The target is dihydrofolate reductase from an unclassified Candidatus Epulonipiscium: MINMIVAVSKNNQIGANNALPWNIKEDMKFFRTKTMGKTVIMGRKTYESIGKALPNRKNVILTTNKDLKVDGAIVVTSIEEAIKIAKEDDTFIIGGGEIYNLFMPHAEQLFITQVDTDILGDTTFPEYKDKFRCIEIVDKTDNAQKFNYKFSTWVRI

The starting binder is a nanobody, numbered sequentially along its chain: QVQLVESGGGSVQAGGSLRLSCAASGRTSSIVLMAWFRQAPGKERENVAVISWSTGSTYYAESVKGRFTISRDNAKNTVYLQMNSLKPEDTAVYYCAAILWFGLDGLEADLYAYWGQGTQVTVSS

Predicted complex (target, then binder):
Amino acid sequence: MINMIVAVSKNNQIGANNALPWNIKEDMKFFRTKTMGKTVIMGRKTYESIGKALPNRKNVILTTNKDLKVDGAIVVTSIEEAIKIAKEDDTFIIGGGEIYNLFMPHAEQLFITQVDTDILGDTTFPEYKDKFRCIEIVDKTDNAQKFNYKFSTWVRI
Amino acid sequence: QVQLVESGGGSVQAGGSLRLSCAASGRTSSIVLMAWFRQAPGKERENVAVISWSTGSTYYAESVKGRFTISRDNAKNTVYLQMNSLKPEDTAVYYCAAILWFGLDGLEADLYAYWGQGTQVTVSS
């Protein structure tokens, strides 16, 4: 099953990582809990931001750079190669914007954290509401930072 | 692609104070979290404190709450650890670390890719 996991601002913006509020430990464990022991697929820029292969997960980097080698990761140069790997086990697309765009037609579920903030990112997460039905919404308040946020789960129609 | 340099370590008697600094350079605009970890001889590296770069929200390990304060100066790309009421059990190498991607838990050392070289803190009885 191909899943996407993303945090966005009010205007569906991504890529402003240092501007998004840091949630306290319980909410931040959501990413780890969903992806632990699974496959994660990311673009080169997301890998460079993380700075290493994520432990205890199968890491796949989708890039046009045929010469890239990363210890602890599988590097692929086409979406077809990435999809082949994604069909082997539960898979989470973790960004960035170009990778979300490429995988939107293939995703079965979306896990979206929507932070109630006007902070602008570098790019927009692809439109999804006409193709996915929301099956769960959890409203939360970060008491330390006084932000509201929603966690929502979406399934392809 | 962030470089971290600690300073301010040294020797102090129990009950004393030290202030550690960690200067960041490189892709500093991408920093999401800064943290201090420490490692005593024969022990695993453990989290001491975490600070959110954008909001200033903080987390402290239980063993240091009320004694240590993490702070930041975004203009200088620097994070500080003010350590008061030091105990011999605070003796360790202290490491500065950074996360540049919002999806990572800041409490687990193996999720940090960017580390300083460490600075020794020794607290004598």
């Amino acid at each position: 099953m191909i899943n996407m996991i993303v945090a966005v601002s009010k205007n569906n913006q991504i890529g402003a990582n240092n501007a998004l509020p840091w949630n306290i430990k319980e909410d931040m464990k959501f990413f780890r809990t969903k992806t632990m022991g699974k496959t994660v697929i990311m673009g080169r820029k997301t890998y460079e931001s993380i700075g290493k292969a994520l432990p205890n997960r199968k890491n796949v980097i989708l890039t046009t750079n045929k010469d890239l080698k990363v210890d602890g990761a599988i590097v692929v140069t086409s979406i077809e190669e990435a999809i082949k790997i994604a069909k082997e086990d539960d898979t989470f697309i973790i960004g960035g914007g170009e990778i979300y765009n490429l995988f939107m037609p293939h995703a079965e579920q979306l896990f979206i954290t929507q932070v109630d903030t006007d902070i602008l990112g570098d790019t927009t997460f692809p439109e999804y509401k006409d193709k996915f039905r929301c099956i769960e919404i959890v409203d939360k308040t970060d008491n330390a930072q006084k932000f509201n946020y929603k966690f929502s789960t979406w399934v392809r129609i | 692609q962030v470089q971290l340099v600690e300073s301010g370590g040294g020797s102090v008697q129990a009950g004393g104070s030290l202030r550690l600094s960690c200067a960041a350079s490189g892709r500093t605009s991408s920093i999401v979290l800064m943290a201090w970890f420490r490692q005593a001889p024969g022990k695993e590296r453990e989290n001491v404190a975490v600070i959110s770069w954008s909001t200033g929200s903080t987390y402290y390990a239980e063993s240091v709450k009320g004694r240590f304060t993490i702070s930041r100066d975004n203009a200088k790309n620097t994070v500080y650890l003010q350590m008061n009421s030091l105990k011999p059990e605070d003796t360790a190498v202290y490491y500065c670390a950074a996360i540049l991607w919002f999806g990572l838990d800041g409490l687990e050392a193996d999720l940090y890719a960017y580390w300083g070289q460490g600075t020794q803190v020794t607290v004598s009885s």

None of these binders has been made or tested, so all structures and binding effects are computed predictions.

The first step makes three CDR3 swaps: F to W at position 102, L to N at 107 and Y to D at 114. F102 rests against the target's A7 and N17, L107 against K25, and Y114 against G51 while hydrogen-bonding to the E48 backbone. Predicted affinity decreases sharply, and no reliable bound structure emerges. Crowding at 102 or lost packing at the other sites could be responsible.

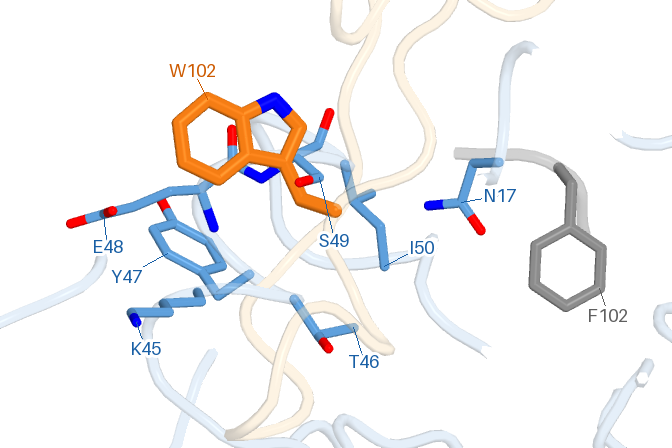
F to W at 102, overlaid on the earlier pose near target N17 and K45 through I50, with the old side chain gray, the new one orange and target residues blue. In every panel, a dashed line is a polar contact in that particular model; the text goes by what most predictions agree on, which may be fewer bonds.

Next come S to E at 52 and S to A at 54 in CDR2, with F to Y at 102. S52 grazes the target's W22, S54 lies against A19, and F102 against A7 and N17. This variant ranks worse. E52 hydrogen-bonds to target N23 and A54 meets N18, but Y102 only brushes L20 and W22. Losing the A7 contact may matter, though no swap is tested alone.

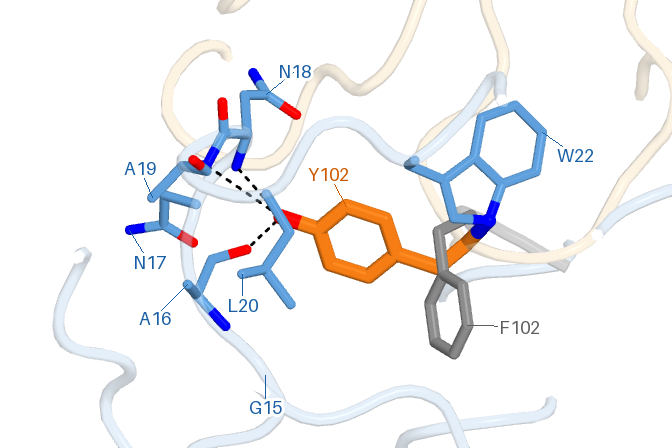
F to Y at 102, with target G15 through L20 and W22.

In CDR1, S to T at 30 alters a residue that just reaches the target's N18. The calculation shows little preference. Threonine touches N18 just as lightly, so its extra methyl seems to add nothing. The starting design remains the current lead.

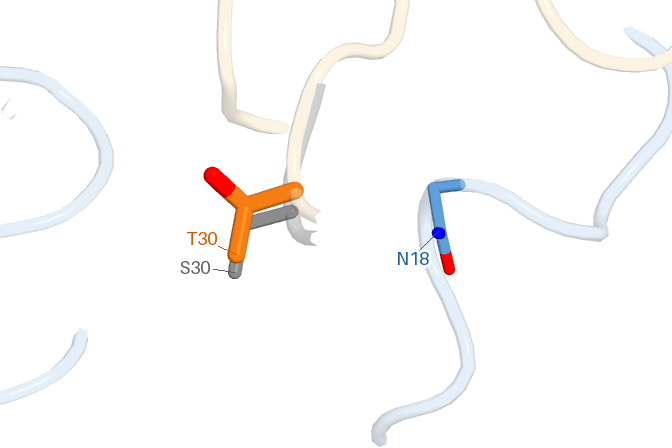
S to T at 30, beside target N18.

The following step makes two CDR3 swaps, G to M at 103 and G to P at 106. G103 skims the target's F31, and G106 has no lasting contact. The pair is favored by the calculation and becomes the current lead. M103 reaches target I5, V6 and F31, P106 settles against W22 and M28, and binder R27 gains a hydrogen bond to S49. Both side chains plausibly fill hydrophobic space that glycine leaves empty, and proline may also stiffen the loop.

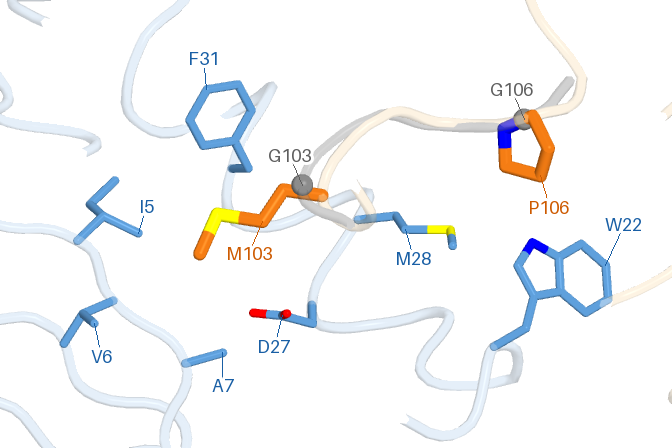
G to M at 103 and G to P at 106, among target I5, V6, A7, W22, M28 and F31.

Now the swaps are R to D at 27, S to K at 52 and L to A at 104. R27 hydrogen-bonds to the target's S49, S52 now lies against W22, and L104 lightly touches M28, I50 and L54. By the model, this variant is far less likely to bind, and its placement is uncertain. A charge reversal, a new charge beside tryptophan and a smaller hydrophobic side chain are all possible causes.

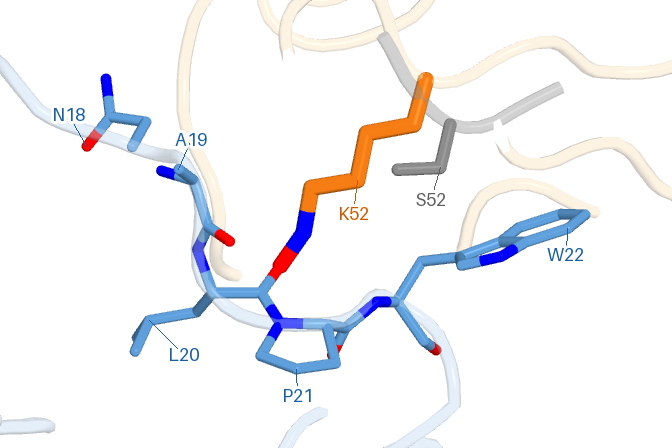
S to K at 52, near target N18 through W22.

Another step combines Y to N at 59, L to K at 104 and Y to G at 112. The old contacts are all light: Y59 with the target's W22, L104 with M28, I50 and L54, and Y112 with K52. The combination ranks much worse and yields no dependable complex. Lysine probably suits those hydrophobic neighbors poorly, while removing the tyrosines could unsettle the nanobody's own structure.

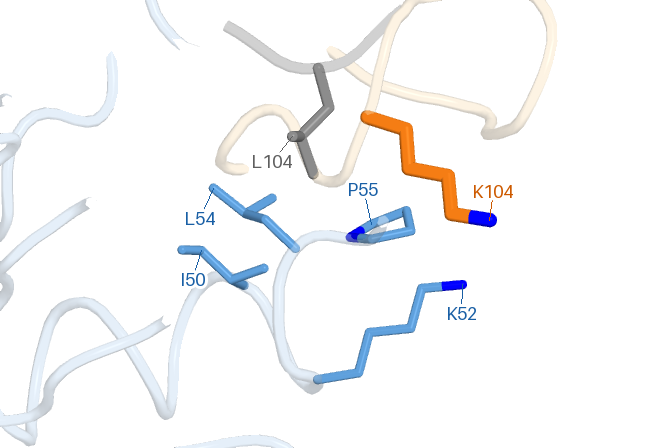
L to K at 104, with target I50, K52, L54 and P55.

S to Y at 30 and Y to F at 59 change residues that graze the target's N18 and W22, respectively. Together they are expected to hurt. Y30 only skims A16 and N18, and F59 has no persistent contact. Binder R27 trades its S49 hydrogen bond for a salt bridge to E48, while binder V32 and L33 lose their packing on N17 and W22. CDR1 may have shifted unfavorably.

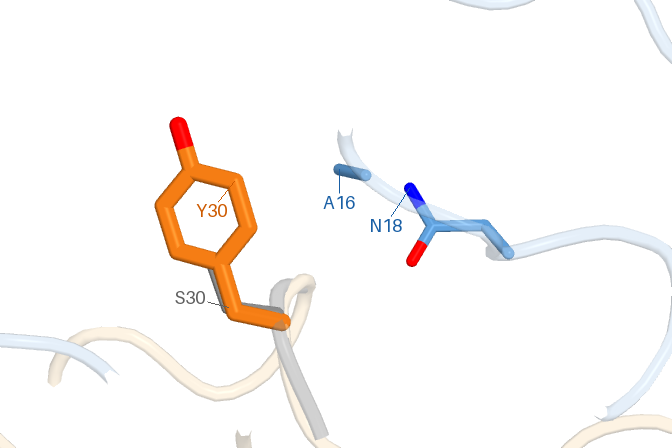
S to Y at 30, near target A16 and N18.

M to F at 103 replaces the side chain nestled against the target's I5, V6 and F31. Predicted affinity is essentially unchanged. The ring keeps those neighbors and adds A7, suggesting that either large hydrophobic residue fits. The current lead keeps methionine.

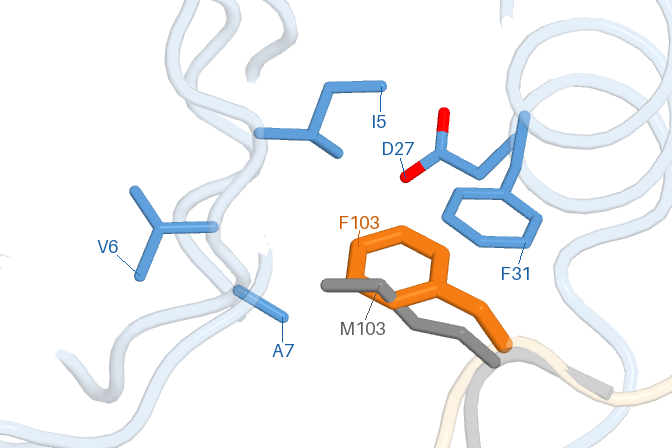
M to F at 103, among target I5, V6, A7, D27 and F31.

The next step brings S to K at 57, L to I at 100 and Y to I at 114. S57 brushes the target's W22 and Q145, L100 rests on S49, and Y114 contacts G51 and the E48 backbone. The calculation strongly disfavors the set and cannot place the binder with confidence. Isoleucine, like the earlier aspartate, cannot reproduce Y114's ring and hydroxyl, although both appear only alongside other swaps.

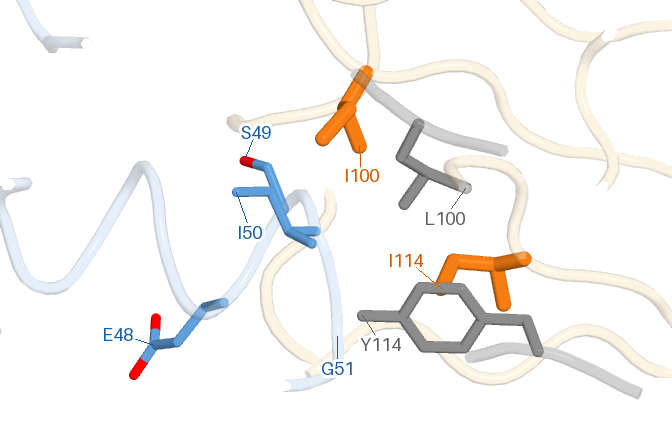
Y to I at 114 and L to I at 100, along target E48 through G51.

Consider L to D at 33 with A to S at 113. L33 leans on the target's W22, and A113 on G51 and K52. The result is less likely to bind, by the model. D33 hydrogen-bonds to target N23, S113 bonds to the I50 backbone while keeping G51, and binder L104 gains I50. However, binder V32 loses N17, and S54 loses A19 and a hydrogen bond to the L20 backbone. The new bonds apparently cannot repay these losses and the vacated W22 surface.

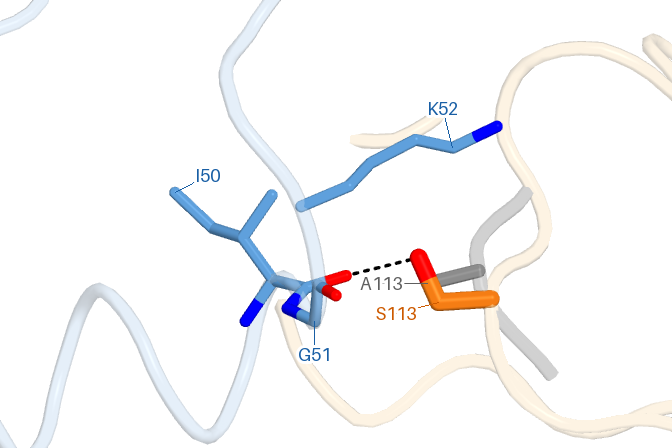
A to S at 113, beside target I50, G51 and K52.

D to W at 105 changes a CDR3 residue with only a faint contact to the target's M28. Predicted affinity falls steeply, with no trustworthy pose. That faint contact does not explain the result. Tryptophan may be too bulky, or the negative charge may matter near the target's K29 and R32.

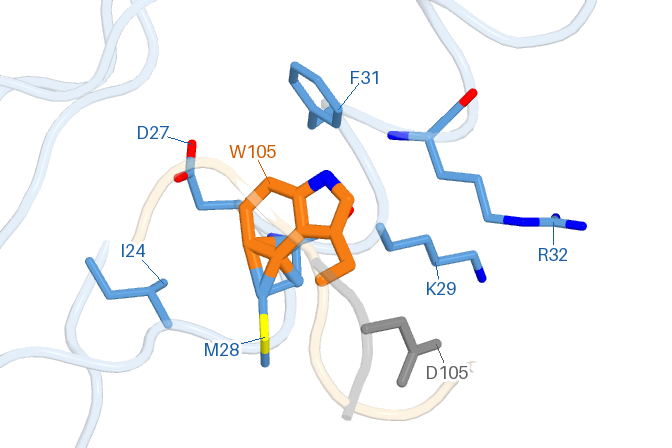
D to W at 105, near target D27, M28, K29, F31 and R32.

L to S at 100 shortens the side chain resting on the target's S49. This swap ranks far worse. Serine hardly reaches S49, binder R27 loses its hydrogen bond there, and Y114 lets go of E48 and G51. Binder S54 gains a bond to the N18 backbone and E108 packs against R32, evidently too little to compensate. Leucine probably braces the neighboring contacts.

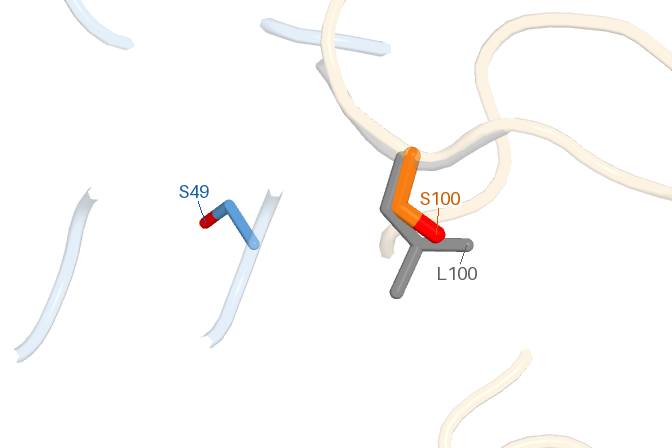
L to S at 100, beside target S49.

L to E at 111 puts a charge where leucine lies against the target's P55. Predicted affinity increases, and this becomes the current lead. E111 forms salt bridges with target R32 and R57, and binder D110 also pairs with R32. Binder E108 and V32 gain packing on R32 and N18, respectively, while R27 loses its S49 bond. Matching the arginines' positive charge is the likely benefit.

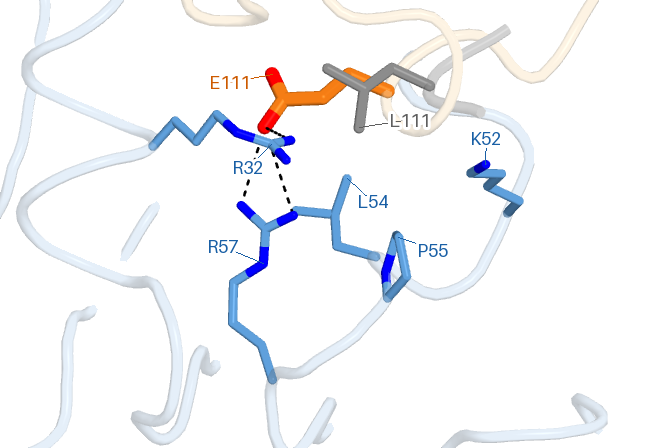
L to E at 111, with target R32, K52, L54, P55 and R57.

L to H at 33 revisits the residue leaning on the target's W22. The variant ranks about level, so leucine stays. Histidine preserves the contact that aspartate lost, suggesting that covering W22 matters more than having leucine specifically.

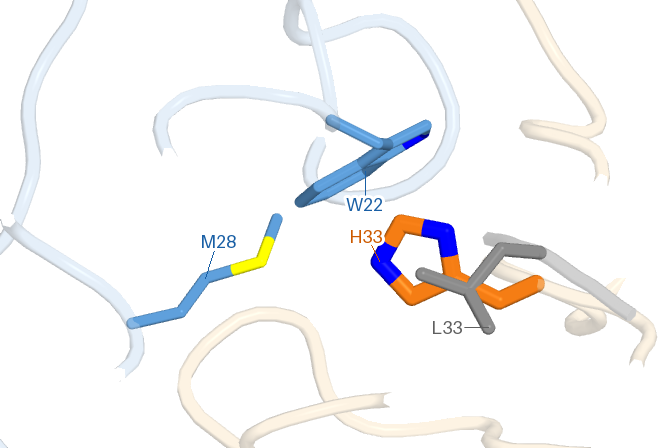
L to H at 33, near target W22 and M28.

Then come S to I at 52, W to F at 101 and F to Y at 102. S52 sits against the target's W22, W101 against F31, T46, S49, I50 and I94, and F102 against A7, N17 and L20. The trio is expected to help and becomes the current lead. I52 stays on W22, F101 keeps its predecessor's partners except F31, and binder L104 now meets F31. Y102 packs against A7 and hydrogen-bonds to its backbone. Tyrosine made no such bond in the second step, so its value probably depends on its surroundings, perhaps including the smaller ring at 101. No single swap can take the credit.

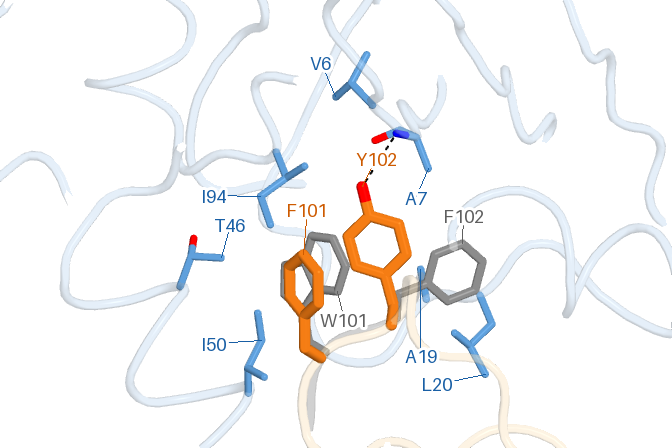
W to F at 101 and F to Y at 102, among target V6, A7, L20, T46, I50 and I94.

This lead is the best overall, ranking far above the start with a confidently modelled interface. It carries I52, F101, Y102, M103, P106 and E111: QVQLVESGGGSVQAGGSLRLSCAASGRTSSIVLMAWFRQAPGKERENVAVIIWSTGSTYYAESVKGRFTISRDNAKNTVYLQMNSLKPEDTAVYYCAAILFYMLDPLEADEYAYWGQGTQVTVSS

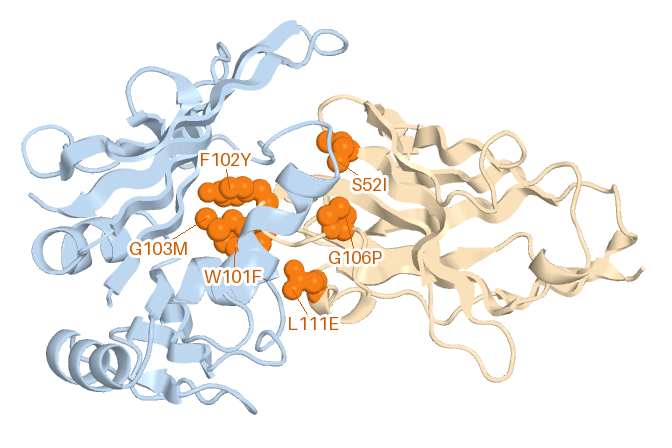
The final complex, with the target pale blue, the binder pale orange and the changed side chains as orange spheres.

The predictions favor a CDR3 that fills the target's hydrophobic cleft. That means an aromatic ring at binder position 101 against target I50 and I94, tyrosine at 102 where it can reach the A7 backbone, methionine or phenylalanine at 103 against I5 and F31, leucine at 104, and proline at 106 against M28.

Along the basic rim they favor acidic side chains: binder D105 and E108 pair with target K29, D110 with R32, and E111 with R32 and R57. Binder L100 and Y114 appear to secure the stretch from target E48 to G51, while uncharged residues at 33 and 52 suit W22.

The clearest swaps to avoid are serine at 100 and tryptophan at 105, each strongly disfavored alone. Charges at 33, 52 or 104 and replacements for Y114 also look unfavorable, though that evidence comes only from combined swaps.